User: The target is an Spx/MgsR family transcriptional regulator from Gammaproteobacteria.

Target sequence: MLTIYGIKNCDTMKKAFTWLDGQGIAYQFHDYKKAALDEKTLDDWLNRVGWQAIVNQKGTTWRKLALDKNTLDNQSIKSIILQNLSMIKRPLLVLDNNNIVLGFDVEQWQHFAPSTMLSAGQAQ

Starting nanobody: QVQLVESGGGSVQAGGSLRLSCAASGRTSRTYAMAWFRQAPGKERENVAVILWSDGRTYYAESVKGRFTISRDNAKNTVYLQMNSLKPEDTAVYYCAAGEVITNDLINEVYYPYWGQGTQVTVSS

Here is the predicted structure of the unmutated complex.
Amino acid sequence: MLTIYGIKNCDTMKKAFTWLDGQGIAYQFHDYKKAALDEKTLDDWLNRVGWQAIVNQKGTTWRKLALDKNTLDNQSIKSIILQNLSMIKRPLLVLDNNNIVLGFDVEQWQHFAPSTMLSAGQAQ
Amino acid sequence: QVQLVESGGGSVQAGGSLRLSCAASGRTSRTYAMAWFRQAPGKERENVAVILWSDGRTYYAESVKGRFTISRDNAKNTVYLQMNSLKPEDTAVYYCAAGEVITNDLINEVYYPYWGQGTQVTVSS
């Protein structure tokens, strides 16, 4: 069963939920507003993907923090991300095979979720 | 956790060919994409080609389409870049990169946390 991470009241997240529901794909939702992100989970993401891919550098939270990205690395930004989960690009999906998906794109999502052979999260 | 080692760079005359290799080792089971990037003197690093590990789909920068071919050998955990009809503007340091994330923007280097040290390709006229 896949896990989708994000904030419930976000247009992109609503589109992602609608798409998953329409495909009959079962999922667990981790709402950043209702539960903190485990530090070991964020470590895993940062080591596998990198902070520059995970962080929405076009968002208001990033701009308000005024961070110098030339001085940042995965370790130095970790506590900042844990305290500002809204700066994580959303949706973030962790599939059953443990692959990470960043962002919602219907054409791409159709590619990794065929109705007959998708092992990640196919339900009903 | 993935280590990448490039080889096969060198000097060649315009119109010639080179084959770059990139051997991957370590925890490669989560690799979604591997790619070649290049950086010419005084320019920003740019994507050259991408290959998806699971199904072999490829993408090429417009400047190299029809001349370069990215391929893989899963038994050796190795990715290749066959470069034909080389031009002086292909002169650059070529980097192999690997990423685990599924995204629609795999030409963007931020999605590749693992990089080789690069190999120089020089094309003389």
């Amino acid at each position: 069963m896949l896990t989708i991470y994000g904030i419930k009241n976000c247009d992109t997240m609503k589109k992602a939920f609608t798409w998953l529901d329409g495909q009959g794909i079962a999922y667990q939702f981790h709402d950043y507003k209702k539960a903190a992100l485990d530090e070991k989970t964020l470590d895993d993401w940062l080591n596998r993907v990198g902070w520059q891919a995970i962080v929405n550098q076009k968002g208001t939270t990033w701009r308000k923090l005024a961070l110098d990205k030339n001085t940042l690395d995965n370790q130095s930004i970790k506590s900042i991300i844990l305290q500002n989960l809204s700066m994580i690009k959303r949706p973030l999906l962790v599939l059953d095979n443990n692959n990470i998906v960043l962002g919602f794109d219907v054409e791409q999502w159709q590619h990794f979720a065929p109705s007959t052979m998708l092992s990640a999260g196919q339900a009903q | 956790q993935v280590q990448l080692v490039e080889s096969g760079g060198g000097s060649v005359q315009a119109g010639g060919s080179l084959r770059l290799s990139c051997a991957a080792s370590g925890r490669t089971s989560r690799t979604y994409a591997m790619a070649w990037f290049r950086q010419a003197p005084g320019k920003e690093r740019e994507n050259v080609a991408v290959i998806l590990w699971s199904d072999g789909r490829t993408y090429y920068a417009e400047s190299v389409k029809g001349r370069f071919t990215i391929s893989r050998d899963n038994a050796k955990n190795t990715v290749y870049l066959q470069m034909n009809s080389l031009k002086p503007e292909d002169t650059a340091v070529y980097y192999c990169a690997a990423g685990e994330v599924i995204t629609n923007d795999l030409i963007n280097e931020v999605y590749y946390p693992y990089w080789g040290q690069g190999t120089q390709v020089t094309v003389s006229s």

Reply: All structures and outcomes here are computed rather than measured, so any statement about binding is a prediction.

User: What does V101D in the binder's CDR3 do?

Reply: It scores far below the parent, the best design so far. The valine rests against target V49 and L102, while the aspartate design has no reliable pose. Burying a charge against these hydrophobic residues is probably too costly.

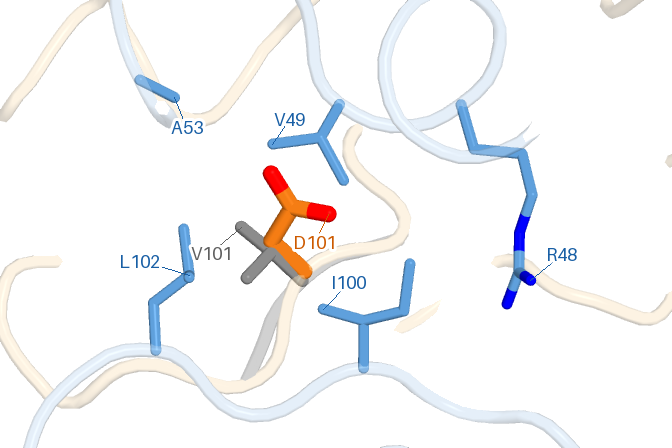
V101D laid onto the parent's pose near target V49 and L102, with the old side chain gray, the new one orange and target residues blue. Here and below, any dashes link polar atoms that lie close in one sampled model; the text counts only contacts that most of the models share.

User: And R57Q, in CDR2?

Reply: This design scores below the parent. The arginine lies against target H111 and hydrogen-bonds to it, whereas the shorter glutamine makes no lasting contact, perhaps for lack of reach. Binder I102 also loses its packing against target Q108.

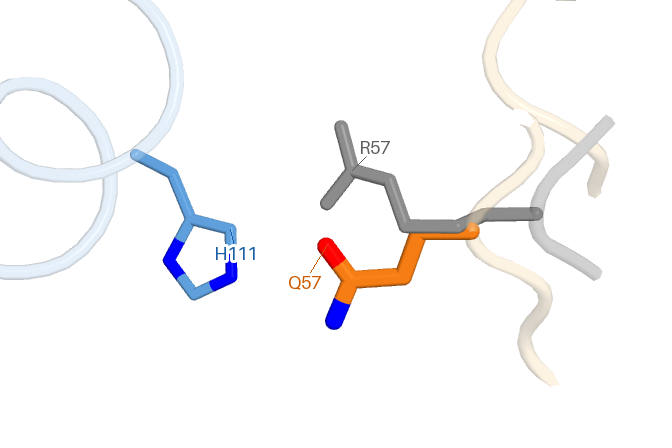
R57Q beside target H111.

User: What about Y111L with P113I, both in CDR3?

Reply: The pair scores below the parent. Leucine keeps the tyrosine's contact with target A53 but has no hydroxyl to hydrogen-bond with target K89. Isoleucine packs against target R48, which the proline only grazes, while binder E100 stops packing there. Either substitution could be responsible.

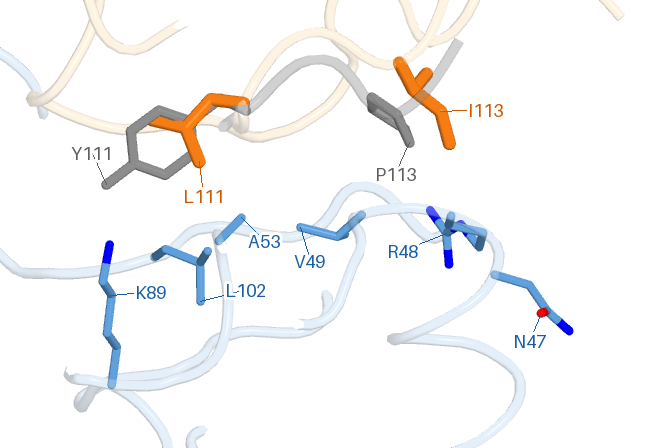
Y111L and P113I with target R48, A53 and K89.

User: Suppose R30N in CDR1 is combined with P113G.

Reply: The result scores far below the parent, with no dependable pose. Asparagine removes a positive charge that lies against target R48, and glycine replaces a proline at the edge of target R48 and V49. Glycine may loosen CDR3, but the two effects cannot be separated.

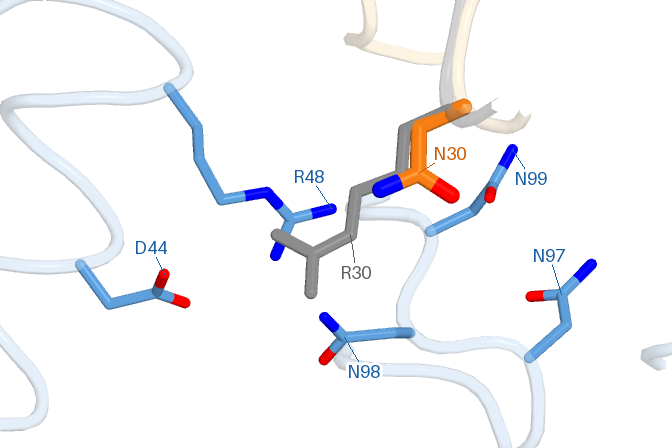
R30N near target R48, N98 and N99.

User: How does R30S fare alongside V110K in CDR3?

Reply: It scores far below the parent and also lacks a convincing pose. Serine gives up the arginine's packing against target R48, and lysine puts a charge where valine sits against target Q52 and A53. Either may disrupt the fit.

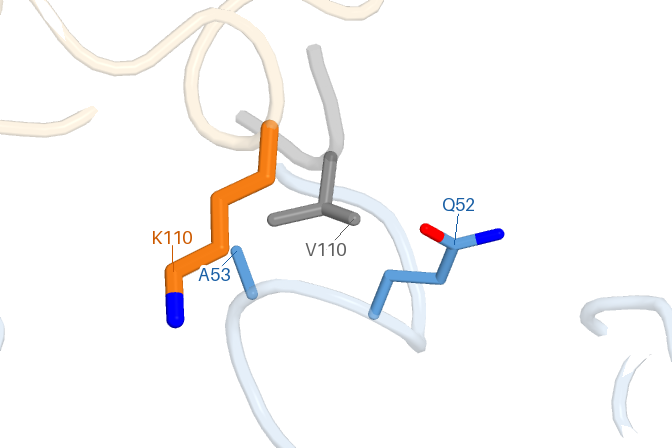
V110K beside target Q52 and A53.

User: What happens with R30L alone?

Reply: It scores above the parent and takes its place. Where arginine presses against the like-charged target R48, leucine packs against target N98, and its backbone hydrogen-bonds to target N99. Binder E100 gains a backbone hydrogen bond to that same asparagine. Relief of repulsion and the new contacts plausibly both help, although binder R27 now approaches target R48.

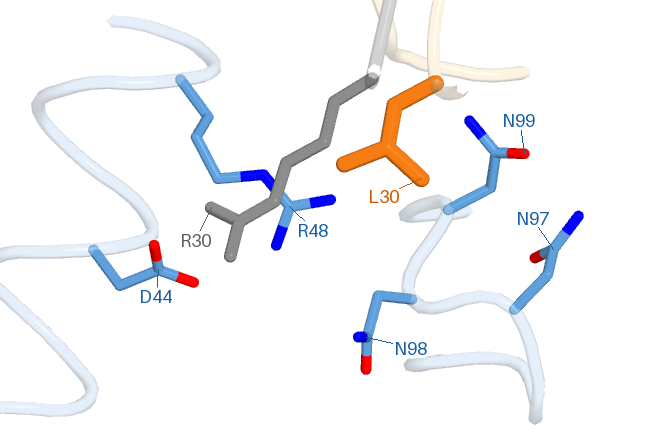
R30L with target R48, N98 and N99.

User: What do T31I in CDR1 and P113A do together?

Reply: They score above the parent, so both carry forward. Neither threonine nor isoleucine at binder position 31 holds a target contact. The proline packs against target R48 in the parent, while the smaller alanine only brushes target N47, R48 and V49. Binder I102 gains packing with target N99, and binder Y111 with target L102. CDR3 may settle better, though neither substitution can be credited alone.

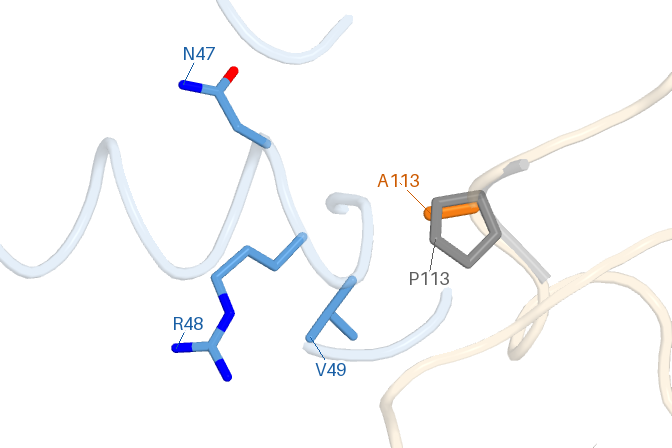
P113A near target N47, R48 and V49.

User: And Y32L, in CDR1?

Reply: That scores far below the parent. Tyrosine hardly reaches target Q108, while leucine packs against target N99, and binder V101 gains contact with target I100. However, binder L30 loses its packing with target N98, and both L30 and binder E100 lose their backbone hydrogen bonds to target N99. The aromatic ring may support the loops that make these contacts.

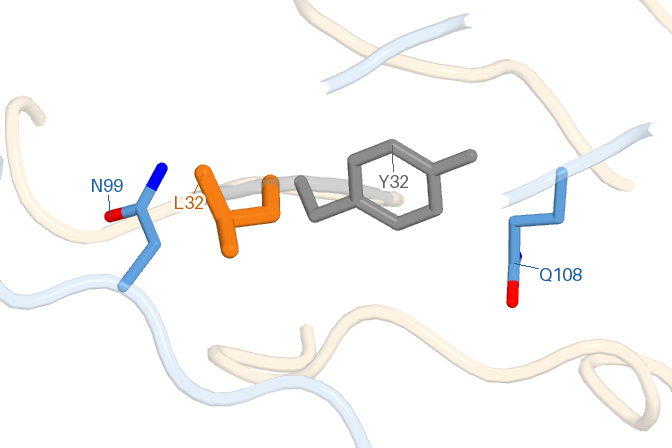
Y32L with target N99 and Q108.

User: What about R27W in CDR1 with I102Y in CDR3?

Reply: Together they score far below the parent. Tryptophan removes the like charge near target R48 and makes no stable contact. Tyrosine keeps the isoleucine's packing against target N99, V101 and F112, along with its backbone hydrogen bonds to target I100 and L102. Binder L30 and V101 even gain packing, so the contacts do not explain the drop.

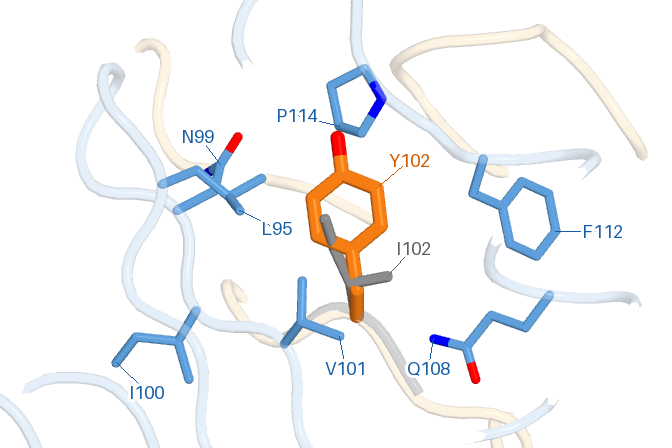
I102Y among target N99, I100, V101 and F112.

User: How does G99R in CDR3 turn out?

Reply: It scores above the parent and becomes the new one. Neither glycine nor arginine holds a target contact, and binder Y111 loses its packing with target L102. The contacts offer no explanation, though replacing a flexible glycine might steady the loop.

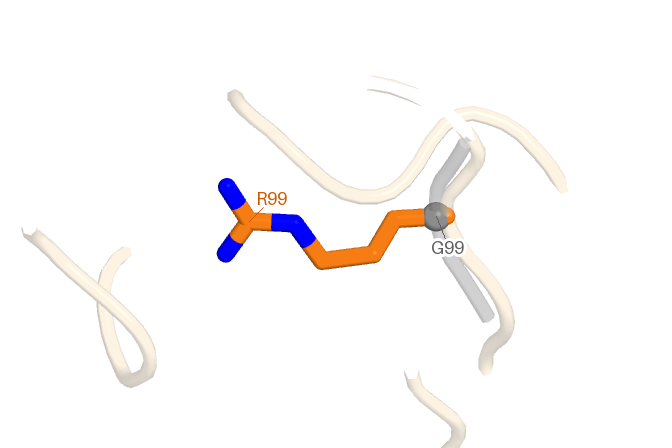
G99R, with no target residue close enough to draw.

User: And its neighbor, E100R?

Reply: This one scores far below the parent. Glutamate packs against target R48 and forms a salt bridge with it. With arginine, the binder adopts a different pose, making salt bridges to target D105 and E107, plus packing and a backbone hydrogen bond with target Q108. The charge reversal probably disfavors the original site, and the new contacts do not compensate.

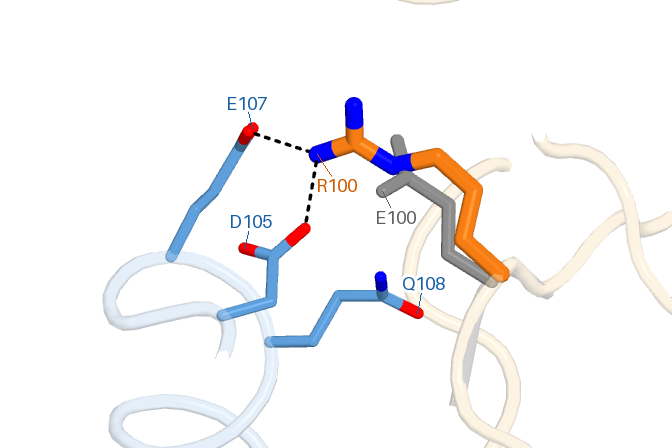
E100R near target D105, E107 and Q108, with the old binder laid onto the new pose.

User: What does T28L in CDR1 do?

Reply: It scores about level with the parent, which stays. Neither side chain has a persistent target contact. Binder A113 loses its packing with target V49, apparently at little cost.

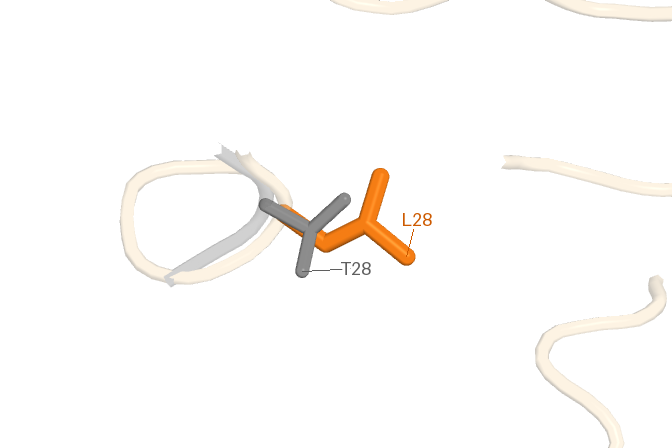
T28L, with no target residue within drawing range.

User: And T28I with S54T in CDR2?

Reply: Again the design scores roughly even with the parent, and neither substitution is kept. Both positions lack lasting target contacts before and after, which probably explains their tolerance.

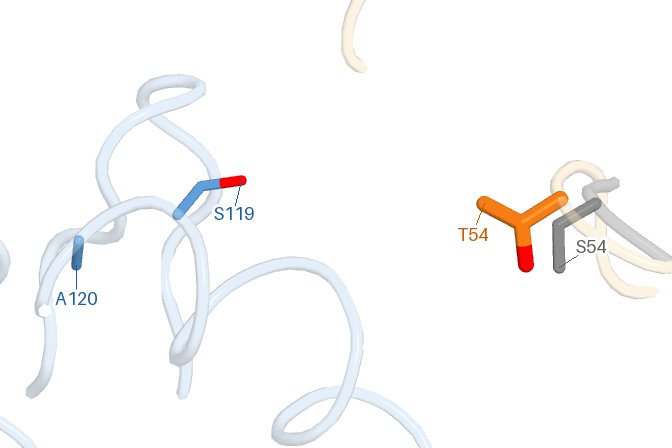
S54T with target S119 and A120.

User: What about T103W in CDR3?

Reply: Tryptophan scores far below the parent. It packs against target V101, Q108, W109 and F112, but the backbone hydrogen bond from position 103 to target Q108 disappears, as does binder N104's packing against target D105. The bulky ring probably displaces this part of the loop.

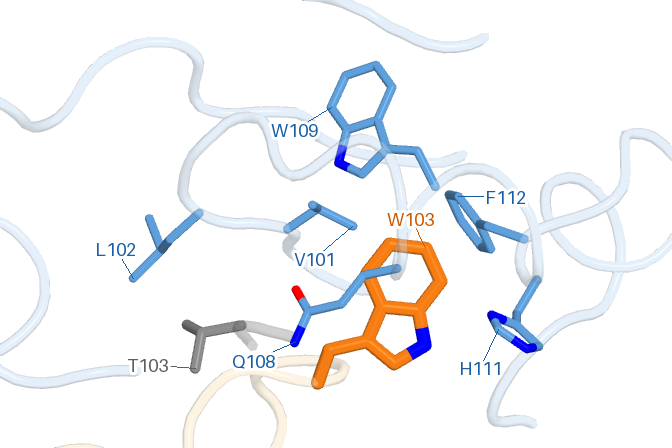
T103W among target V101, Q108, W109 and F112.

User: How does I102S compare?

Reply: It scores far below the parent. Serine keeps the backbone hydrogen bonds to target I100 and L102 and the contact with target V101, and adds hydrogen bonds to target Q108. It loses the isoleucine's packing against target N99 and Q108, and binder L30 loses its bond to target N99. Polar contacts seem a poor replacement for hydrophobic bulk here.

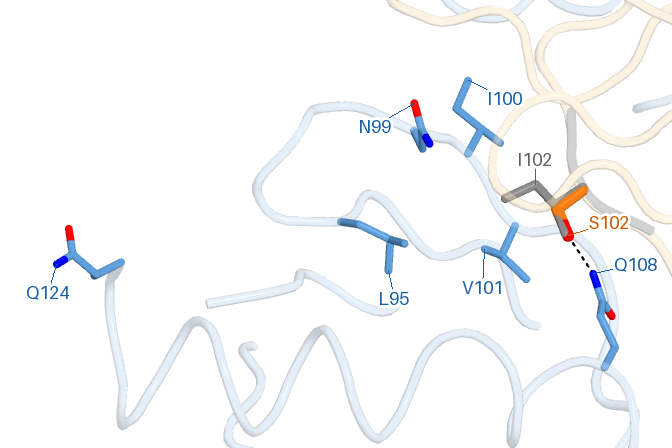
I102S near target N99, I100, V101 and Q108.

User: Which design is best overall?

Reply: The one carrying R30L, T31I, G99R and P113A, which scores far above the start and has a confidently predicted interface.

Its sequence: QVQLVESGGGSVQAGGSLRLSCAASGRTSLIYAMAWFRQAPGKERENVAVILWSDGRTYYAESVKGRFTISRDNAKNTVYLQMNSLKPEDTAVYYCAAREVITNDLINEVYYAYWGQGTQVTVSS

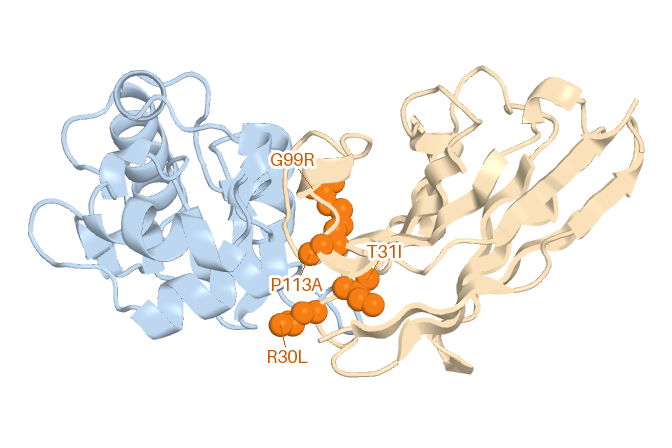
The final complex, with the target pale blue, the binder pale orange and side chains that differ from the start as orange spheres.

User: What does this target want from a binder?

Reply: The predictions favor a CDR3 that pairs its backbone with the target strand at I100 and L102, using binder I102, with hydrophobic side chains at binder positions 101 and 102. They favor glutamate at binder 100 to meet target R48, and a compact threonine at 103, whose backbone bonds to target Q108. Binder N104, V110 and Y111 extend the interface to target D105, Q52 and K89, respectively.

Around this core, they favor leucine at binder 30 beside target N98 and N99, tyrosine at 32, and arginine at 99 and 57, although R57 has no steady contact in the final complex. Isoleucine at 31 and alanine at 113 are supported only as a pair.

They disfavor a charge at binder 101, a positive side chain at 100, a small polar one at 102 and a large ring at 103. Extra packing is a poor trade in these models when it costs backbone hydrogen bonds.